# Antibody Fv variants against a P-II family nitrogen regulator

The target is a P-II family nitrogen regulator from Eubacteriales: MKDTKYELLIVIANQGYSGLIMDAARSENAGGGTVIHAKGTGMERAEQFLGVSLAAEKEMVLIVIKREDKNRIMRAIMDQAGTASKARSVILSLPVTSTAGLRLLEDEEPEAGIEE

The starting Fv, with heavy (HC) and light (LC) chains each numbered sequentially: VH: QVQLTESGPGLVAPSQSLSITCTVSGFSLTSSLVHWVRQPPGKGLEWLVVIYNVGDTDYNSALKSRLSISKDNSKSQVFLKMNSLQTDDTAMYYCARLDAKGYWGQGTTLTVSS VL: DIELTQSPATLSVTPGDSVSLSCRASQSVDDSLHWYQQKSHESPRLLIKYATTLQSGIPSRFSGSGSGTDFTLSINSVETEDFGMYFCQQREEYPYTFGGGTKLEIK

Predicted structure:
């Protein structure tokens, strides 16, 4: 498989903040993303063996981006939804080695009306 | 053209309450965080509070007992209230978007004096 | 709270001089540090974001460097419109905190 010009961002945040995350990403030309409901297990607890877990409700936002935009998009997300905020986002980036069915706008300028 | 504009009472007596309004344009309060920051005369900047797009809040813990923040998304307004004012609350009060674009209002002066 | 210490408090220079302003954090803020300029009776103006990135519309004579706890704002060939106050701000954690400022004044 050949290396592509894309990266996958995996944003893990507290539930309720995927909209904030996506708005921040879109402000730096990210496309859409996919939101997955998740649970975090950041605490070790004896009650886990009792079948009761107090795992935090999380959301995982998956965003495919152009590699050249990675630092700008990650910074935009952390600027609004980072560790200081209630969203407490953590971002991982992975190189995308190949794609199928993916289509992103290549260049916007100078033409108008170019479709995907 | 993002714009934030503060309006407040100007002069308030000690022990009274402050209410300051930030009116925003060029963006939606449902898509951005708004912060309040103050600056006493001749001094540095002090962060007060943030209200999230979804209405959650984080307060500077040193002032939390006296502060409240709210907003009306449909009027594009953010409201800051501070109780039990003292003379050392005299400052310029700013509302701001503190994201990477760095938009600040012009500020409104509060003087707390008998 | 993360304390930011700026030095020097005042810097007197002649237009055309090159200067450096220091900001030191009490604990690591990685690159989560912004620089602002503030002129008399004006709101702060963002100059440098994330320690090193020049804000759009800011002249290239401004630059930032550093990470962790030690940060520097540099102005190459100061112009008359550059005189005023300069603040650093950390954005690693709430409460956001600001340095005490460096006054850049004409000699």
């Amino acid at each position: 498989m050949k290396d592509t010009k894309y990266e996958l961002l995996i944003v893990i945040a507290n539930q309720g903040y995927s909209g904030l995350i996506m708005d921040a990403a879109r402000s730096e030309n990210a496309g859409g993303g996919t939101v997955i409901h998740a649970k975090g297990t950041g605490m070790e607890r004896a009650e886990q063996f009792l079948g009761v877990s107090l795992a935090a409700e999380k959301e995982m936002v998956l965003i495919v981006i152009k590699r050249e935009d990675k630092n700008r998009i990650m910074r935009a997300i952390m600027d609004q939804a980072g560790t200081a905020s209630k969203a407490r986002s953590v971002i991982l980036s992975l190189p995308v080695t190949s794609t199928a069915g993916l289509r992103l706008l290549e260049d916007e300028e100078p033409e108008a009306g170019i479709e995907e | 053209q993002v714009q934030l504009t503060e309006s407040g009472p100007g002069l308030v007596a000690p022990s009274q309450s402050l209410s300051i309004t930030c009116t925003v344009s060029g963006f939606s309060l449902t898509s951005s965080l708004v912060h309040w920051v103050r600056q006493p005369p001749g001094k540095g900047l002090e962060w007060l509070v943030v209200i999230y797009n979804v209405g959650d809040t984080d307060y500077n813990s040193a002032l939390k007992s006296r502060l409240s923040i709210s907003k009306d998304n449909s009027k594009s307004q953010v409201f800051l209230k501070m109780n039990s004012l003292q003379t050392d609350d005299t400052a310029m009060y700013y509302c701001a978007r503190l994201d990477a674009k760095g938009y600040w209002g012009q500020g409104t002066t509060l003087t707390v004096s008998s | 709270d993360i304390e930011l210490t700026q030095s020097p408090a005042t810097l007197s220079v002649t237009p055309g001089d090159s200067v450096s302003l220091s900001c030191r954090a009490s604990q690591s803020v990685d690159d989560s540090l912004h620089w602002y300029q503030q002129k008399s009776h004006e709101s702060p103006r963002l100059l440098i974001k994330y320690a090193t990135t020049l804000q759009s519309g800011i002249p290239s004579r401004f630059s930032g460097s550093g990470s962790g706890t030690d940060f520097t704002l540099s102005i190459n060939s100061v112009e008359t419109e550059d005189f005023g106050m300069y603040f650093c701000q950390q954005r690693e954690e709430y409460p956001y905190t600001f340095g005490g400022g460096t006054k850049l004044e004409i000699k």

All structures and changes in binding described here are predictions, not measurements.

## 1. What do HC D56Y and D58R do together?

In HC CDR2, D56 hydrogen-bonds to target Y17 and rests against K86, while D58 forms a salt bridge with that lysine. The candidate scores far below the starting Fv, which remains the parent sequence. No reliable pose emerges, but replacing an acid with arginine beside a lysine plausibly turns attraction into repulsion.

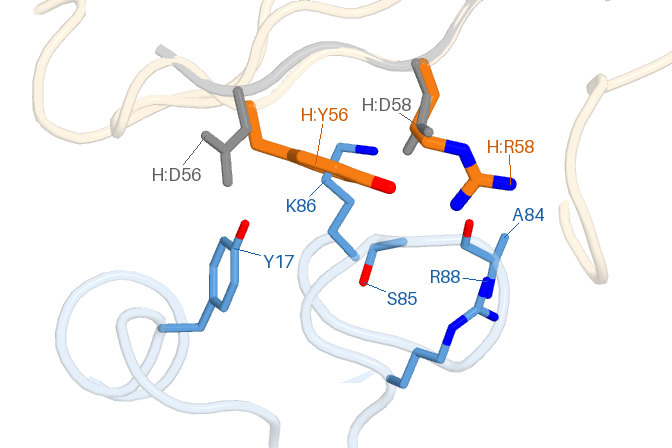
HC D56Y and D58R are overlaid on the parent's pose near target Y17 and K86, with old side chains gray, new ones orange and target residues blue. These views use one predicted model apiece and draw its polar contacts as dashes; a bond that most other predictions lack is treated as absent in the text.

## 2. How do HC L33Y and D58W fare?

HC L33, in CDR1, lies against target L20, and HC D58 pairs with target K86. Predicted binding is much weaker, and the swaps are dropped. The pose is uncertain, so crowding by the rings and loss of the salt bridge are only possible explanations.

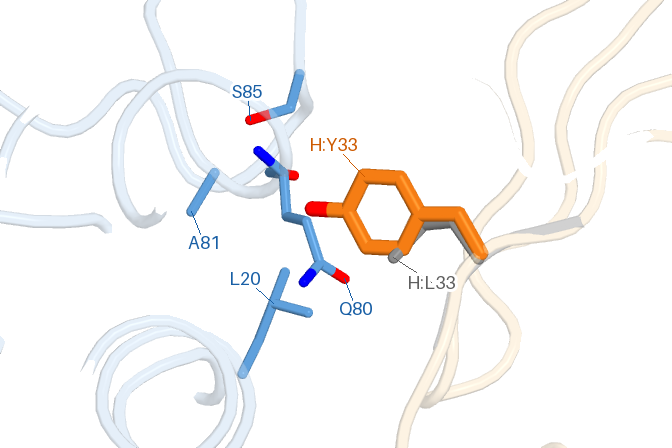
HC L33Y is overlaid on the parent's pose beside target L20 and Q80.

## 3. What follows from LC R91D and Y96I?

Both sit in LC CDR3, where R91 makes a salt bridge with target D79 and Y96 grazes it. This candidate ranks far worse and is discarded. It has no dependable pose, though an acid at LC 91 would be likely to repel D79.

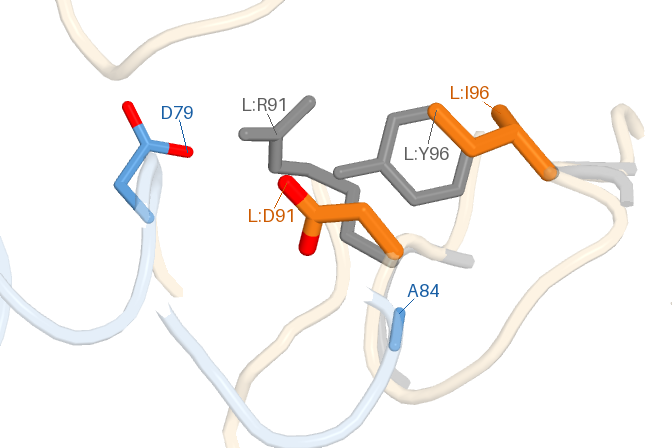
LC R91D and Y96I are overlaid on the parent's pose near target D79 and A84.

## 4. What about HC T57S and D58I with LC Y50H?

The HC T57 backbone hydrogen-bonds to target K86, the partner of HC D58. LC Y50, in CDR2, lies against target R75 and D79. The combination is expected to reduce affinity sharply and is not kept. No pose can be trusted. Every candidate lacking HC D58 has fared badly, which suggests its charge matters, although none changes it alone.

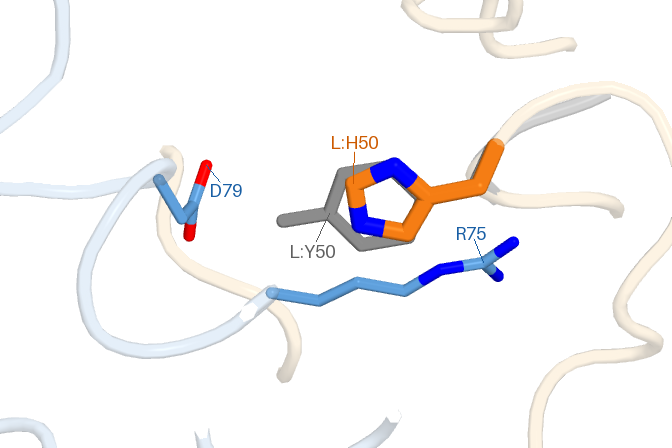
LC Y50H is overlaid on the parent's pose beside target R75 and D79.

## 5. What happens with HC Y52W?

HC Y52, in CDR2, nestles against target Y17, S85 and K86 and hydrogen-bonds to the K86 backbone. Tryptophan ranks worse, so tyrosine stays. The model cannot place this candidate with confidence; the larger ring may fit poorly, and it lacks the hydroxyl.

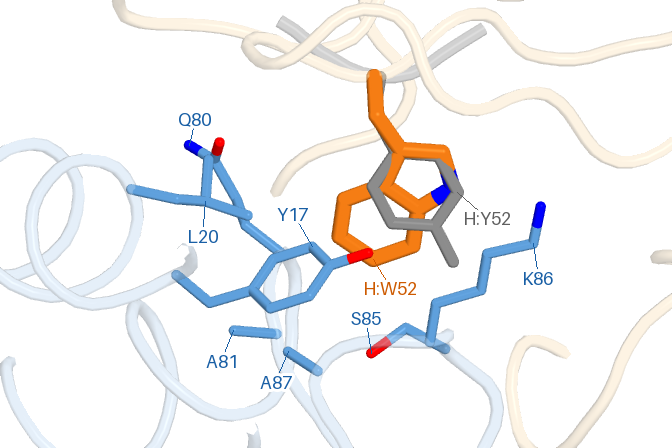
HC Y52W is shown among target Y17, L20, S85 and K86.

## 6. And with HC Y52M?

Methionine replaces the same tyrosine beside target Y17, S85 and K86. It scores far below the parent sequence and is set aside. The pose is again unresolved, but a flexible chain presumably reproduces neither the flat ring nor its hydrogen bond.

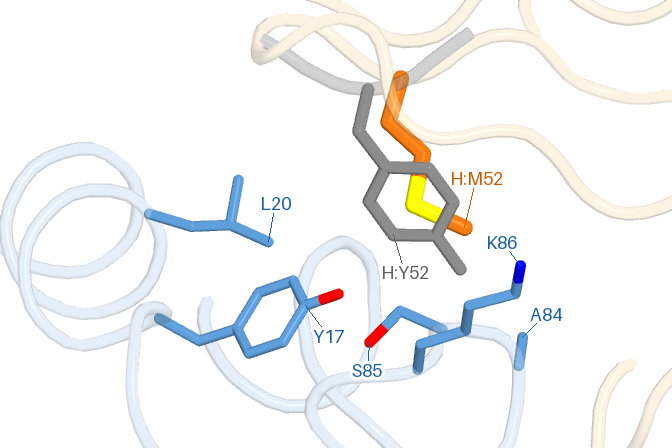
HC Y52M is shown near target Y17, S85 and K86.

## 7. How does HC Y52P compare?

Proline now takes the place of the ring that contacts target Y17, S85 and K86. Predicted binding is far weaker, and the parent sequence stands. With no credible pose, one can only infer that proline lacks the reach and may distort the loop. Tryptophan's smaller penalty hints that an aromatic ring is part of what this site needs.

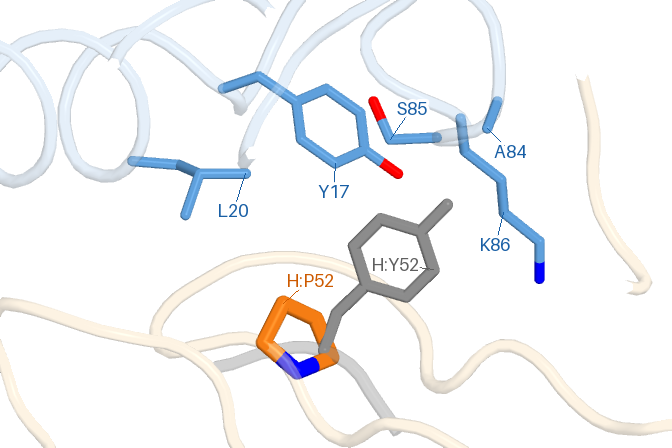
HC Y52P is shown with target Y17, S85 and K86.

## 8. What does HC D99Y change?

HC D99, in CDR3, only brushes target Q80. The swap is expected to enhance affinity greatly, and the candidate becomes the parent sequence.

The tyrosine hydrogen-bonds to target D23 and packs against D23, A24, D79 and Q80. HC S31 gains contacts with D23 and Q80, while HC T57 loses its bond to K86. Filling an underused stretch of helical surface probably explains the gain.

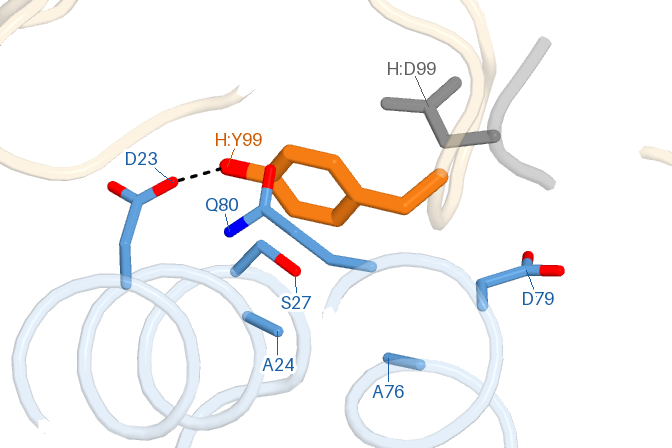
HC D99Y is shown among target D23, A24, D79 and Q80.

## 9. What comes of HC D56N and Y99S with LC K49R?

HC D56 contacts target Y17 and K86, HC Y99 spans D23, A24, D79 and Q80, and framework residue LC K49 has no steady partner. The candidate ranks worse and is not retained.

HC N56 preserves the aspartate's contacts, and LC R49 just reaches target D79. HC S99 merely skims Q80, and hydrogen bonds from HC S31 and LC Y50 disappear. Losing the ring's packing with little in return is the likeliest cause, though it is not isolated.

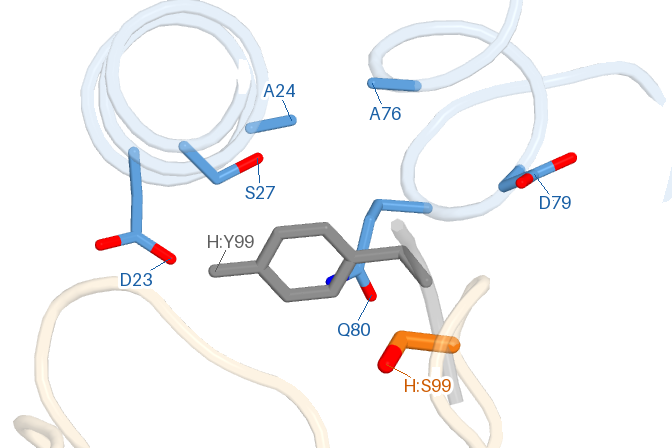
HC Y99S is shown near target D23, A24, D79 and Q80.

## 10. What is the effect of HC L33A with LC Y96R?

HC L33 now lies against target L20 and Q80, with a backbone hydrogen bond to Q80. LC Y96 has only glancing contact with D79 and A84. Predicted binding is stronger, and both swaps enter the parent sequence.

LC R96 hydrogen-bonds to the target D79 backbone, bringing positive charge near an acid. HC A33 hardly reaches L20, but HC Y52 now packs there, and HC T57 regains its bond to K86. HC S31 and N53 give up contacts. Either the arginine or the repacking could account for the gain.

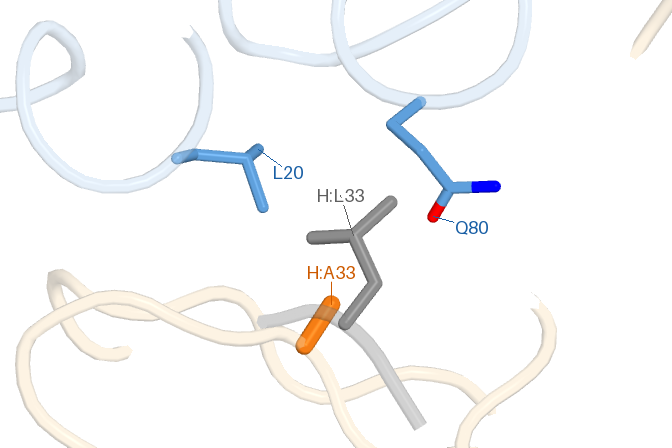
HC L33A is shown beside target L20 and Q80.

## 11. Where do HC S31D and Y52D lead?

HC S31, in CDR1, touches target G19, while HC Y52 contacts Y17, L20, S85 and K86. The candidate scores far below the parent sequence and is dropped.

HC D31 packs against target G19 and D23 and forms a backbone hydrogen bond with L20. HC D52 hydrogen-bonds to Y17 but loses the ring's packing, and the bonds from HC T57 and D58 to K86 vanish. As with the other swaps here, the tyrosine seems needed to hold this patch together.

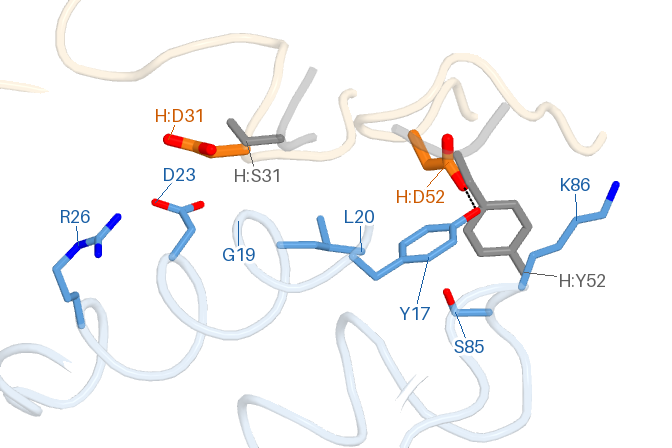
HC Y52D and S31D are shown near target Y17, G19, L20, D23 and K86.

## 12. What do HC D56G and LC K49S bring?

HC D56 hydrogen-bonds to target Y17 and packs against Y17 and K86. In the current parent sequence, LC K49 forms a salt bridge with target E28. The pair is expected to reduce affinity and is not carried forward.

Neither new residue keeps a stable contact, and HC T57 releases K86. New contacts from HC S31 and A33 to target L20 and Q80 apparently cannot make up for the lost polar interactions.

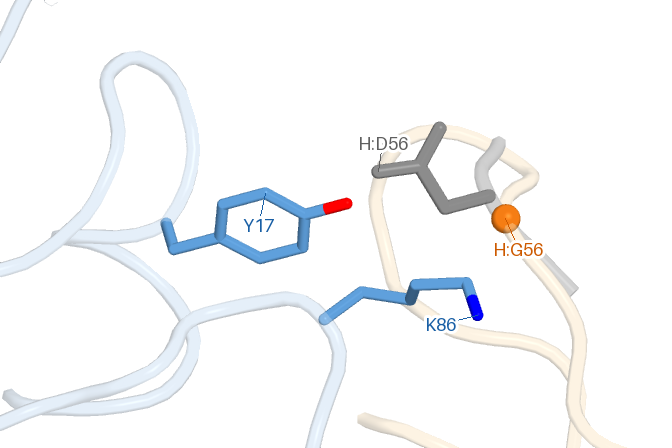
HC D56G is shown beside target Y17 and K86.

## 13. How do HC R97K and Y99D fare with LC Y50H?

In HC CDR3, R97 scarcely touches target D23, while Y99 hydrogen-bonds to it and packs against D23, A24 and Q80. LC Y50 lies on R75 and D79 and bonds to the R75 backbone. The candidate ranks better and becomes the parent sequence.

HC K97 forms a salt bridge with target D23, HC A100 gains contacts with S27 and E28, and LC H50 retains only packing on R75. HC D99 rests on S27, with its charge unfavorably close to D23. The new salt bridge and loop contacts may outweigh that repulsion and the lost ring, so this does not show that aspartate itself is preferred.

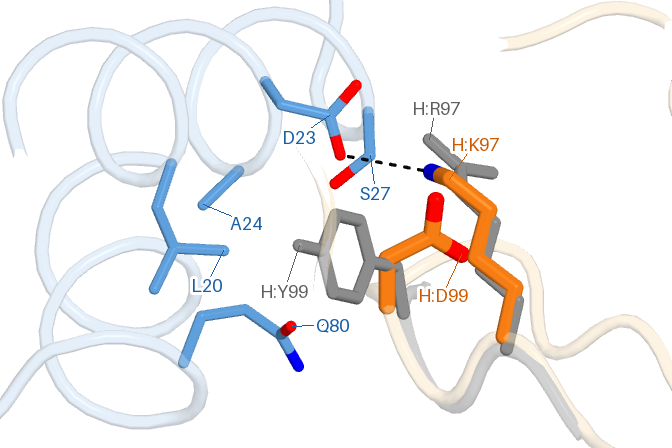
HC Y99D and R97K are shown near target D23, A24, S27 and Q80.

## 14. What happens with HC V54P plus LC H50Y and R96Y?

HC V54, in CDR2, sits against target G16 and Y17, and LC H50 against R75. LC R96 now holds D79 by a salt bridge as well as a backbone bond. Predicted binding is much weaker, so the parent sequence is unchanged.

HC P54 barely reaches target Y17, while LC Y50 still packs on R75. LC Y96 keeps the backbone bond, but the salt bridges to D79 from both LC 96 and LC R91 are gone, despite a new hydrogen bond from LC S32. That loss of charge pairing is a likely cause, and the proline may contribute.

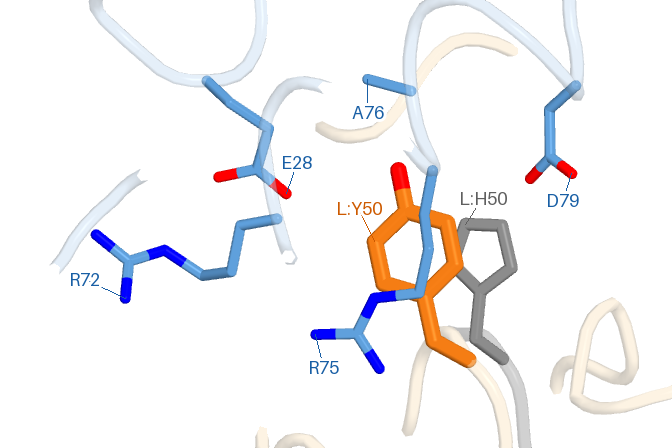
LC H50Y is shown near target R75 and D79.

## 15. What about HC A33G with LC R96N?

HC A33 lightly touches target L20 and Q80, and LC R96 binds D79 through its charge and a hydrogen bond. The candidate scores below the parent sequence and is not kept.

HC G33 still grazes L20, but LC N96 makes no lasting contact. LC H34 and H50 pick up hydrogen bonds to D79, which seem a poor substitute for the arginine, though glycine's flexibility may also cost something.

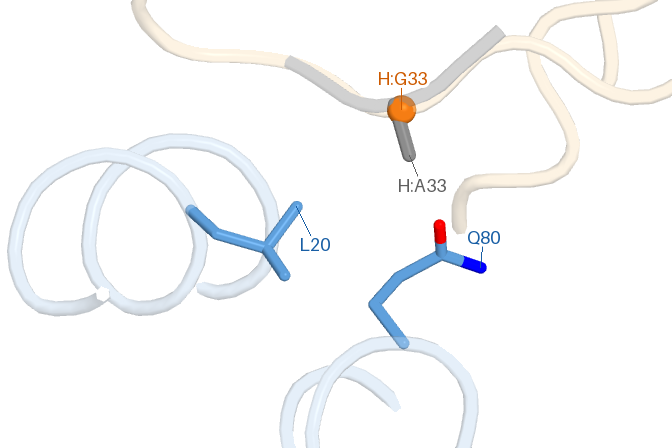
HC A33G is shown beside target L20 and Q80.

## Which design ranks highest, and what does this target want?

Candidate 13 is the overall best, with a confidently modelled interface and predicted binding far stronger than at the start. It carries HC L33A and R97K and LC Y50H and Y96R, with HC 99 back at its original aspartate.

Its sequence is: VH: QVQLTESGPGLVAPSQSLSITCTVSGFSLTSSAVHWVRQPPGKGLEWLVVIYNVGDTDYNSALKSRLSISKDNSKSQVFLKMNSLQTDDTAMYYCAKLDAKGYWGQGTTLTVSS VL: DIELTQSPATLSVTPGDSVSLSCRASQSVDDSLHWYQQKSHESPRLLIKHATTLQSGIPSRFSGSGSGTDFTLSINSVETEDFGMYFCQQREEYPRTFGGGTKLEIK

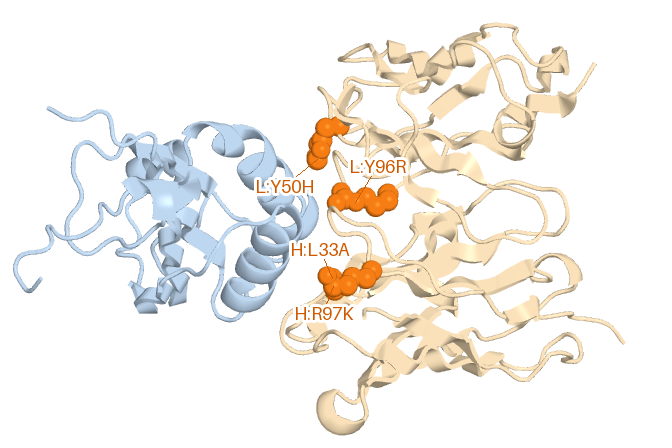
The final complex is shown with the target pale blue, the binder pale orange and side chains that differ from the start as orange spheres.

The predictions favor a tyrosine at HC 52, packed among target Y17, L20, S85 and K86, with aspartates at HC 56 and 58 engaging Y17 and K86. They also favor complementary charges along the target's helices: LC R91 and R96 for D79, HC K97 for D23, LC K49 for E28 and LC D31 for R75. Most of these preferences are inferred from contacts and combined swaps.

HC 33 accommodates a small alanine, and HC CDR3 can contribute either through a tyrosine at 99 or through contacts with target D23, S27 and E28 alongside K97. The predictions argue against replacing HC Y52, giving up the acid facing target K86, or removing positive charge around target D79.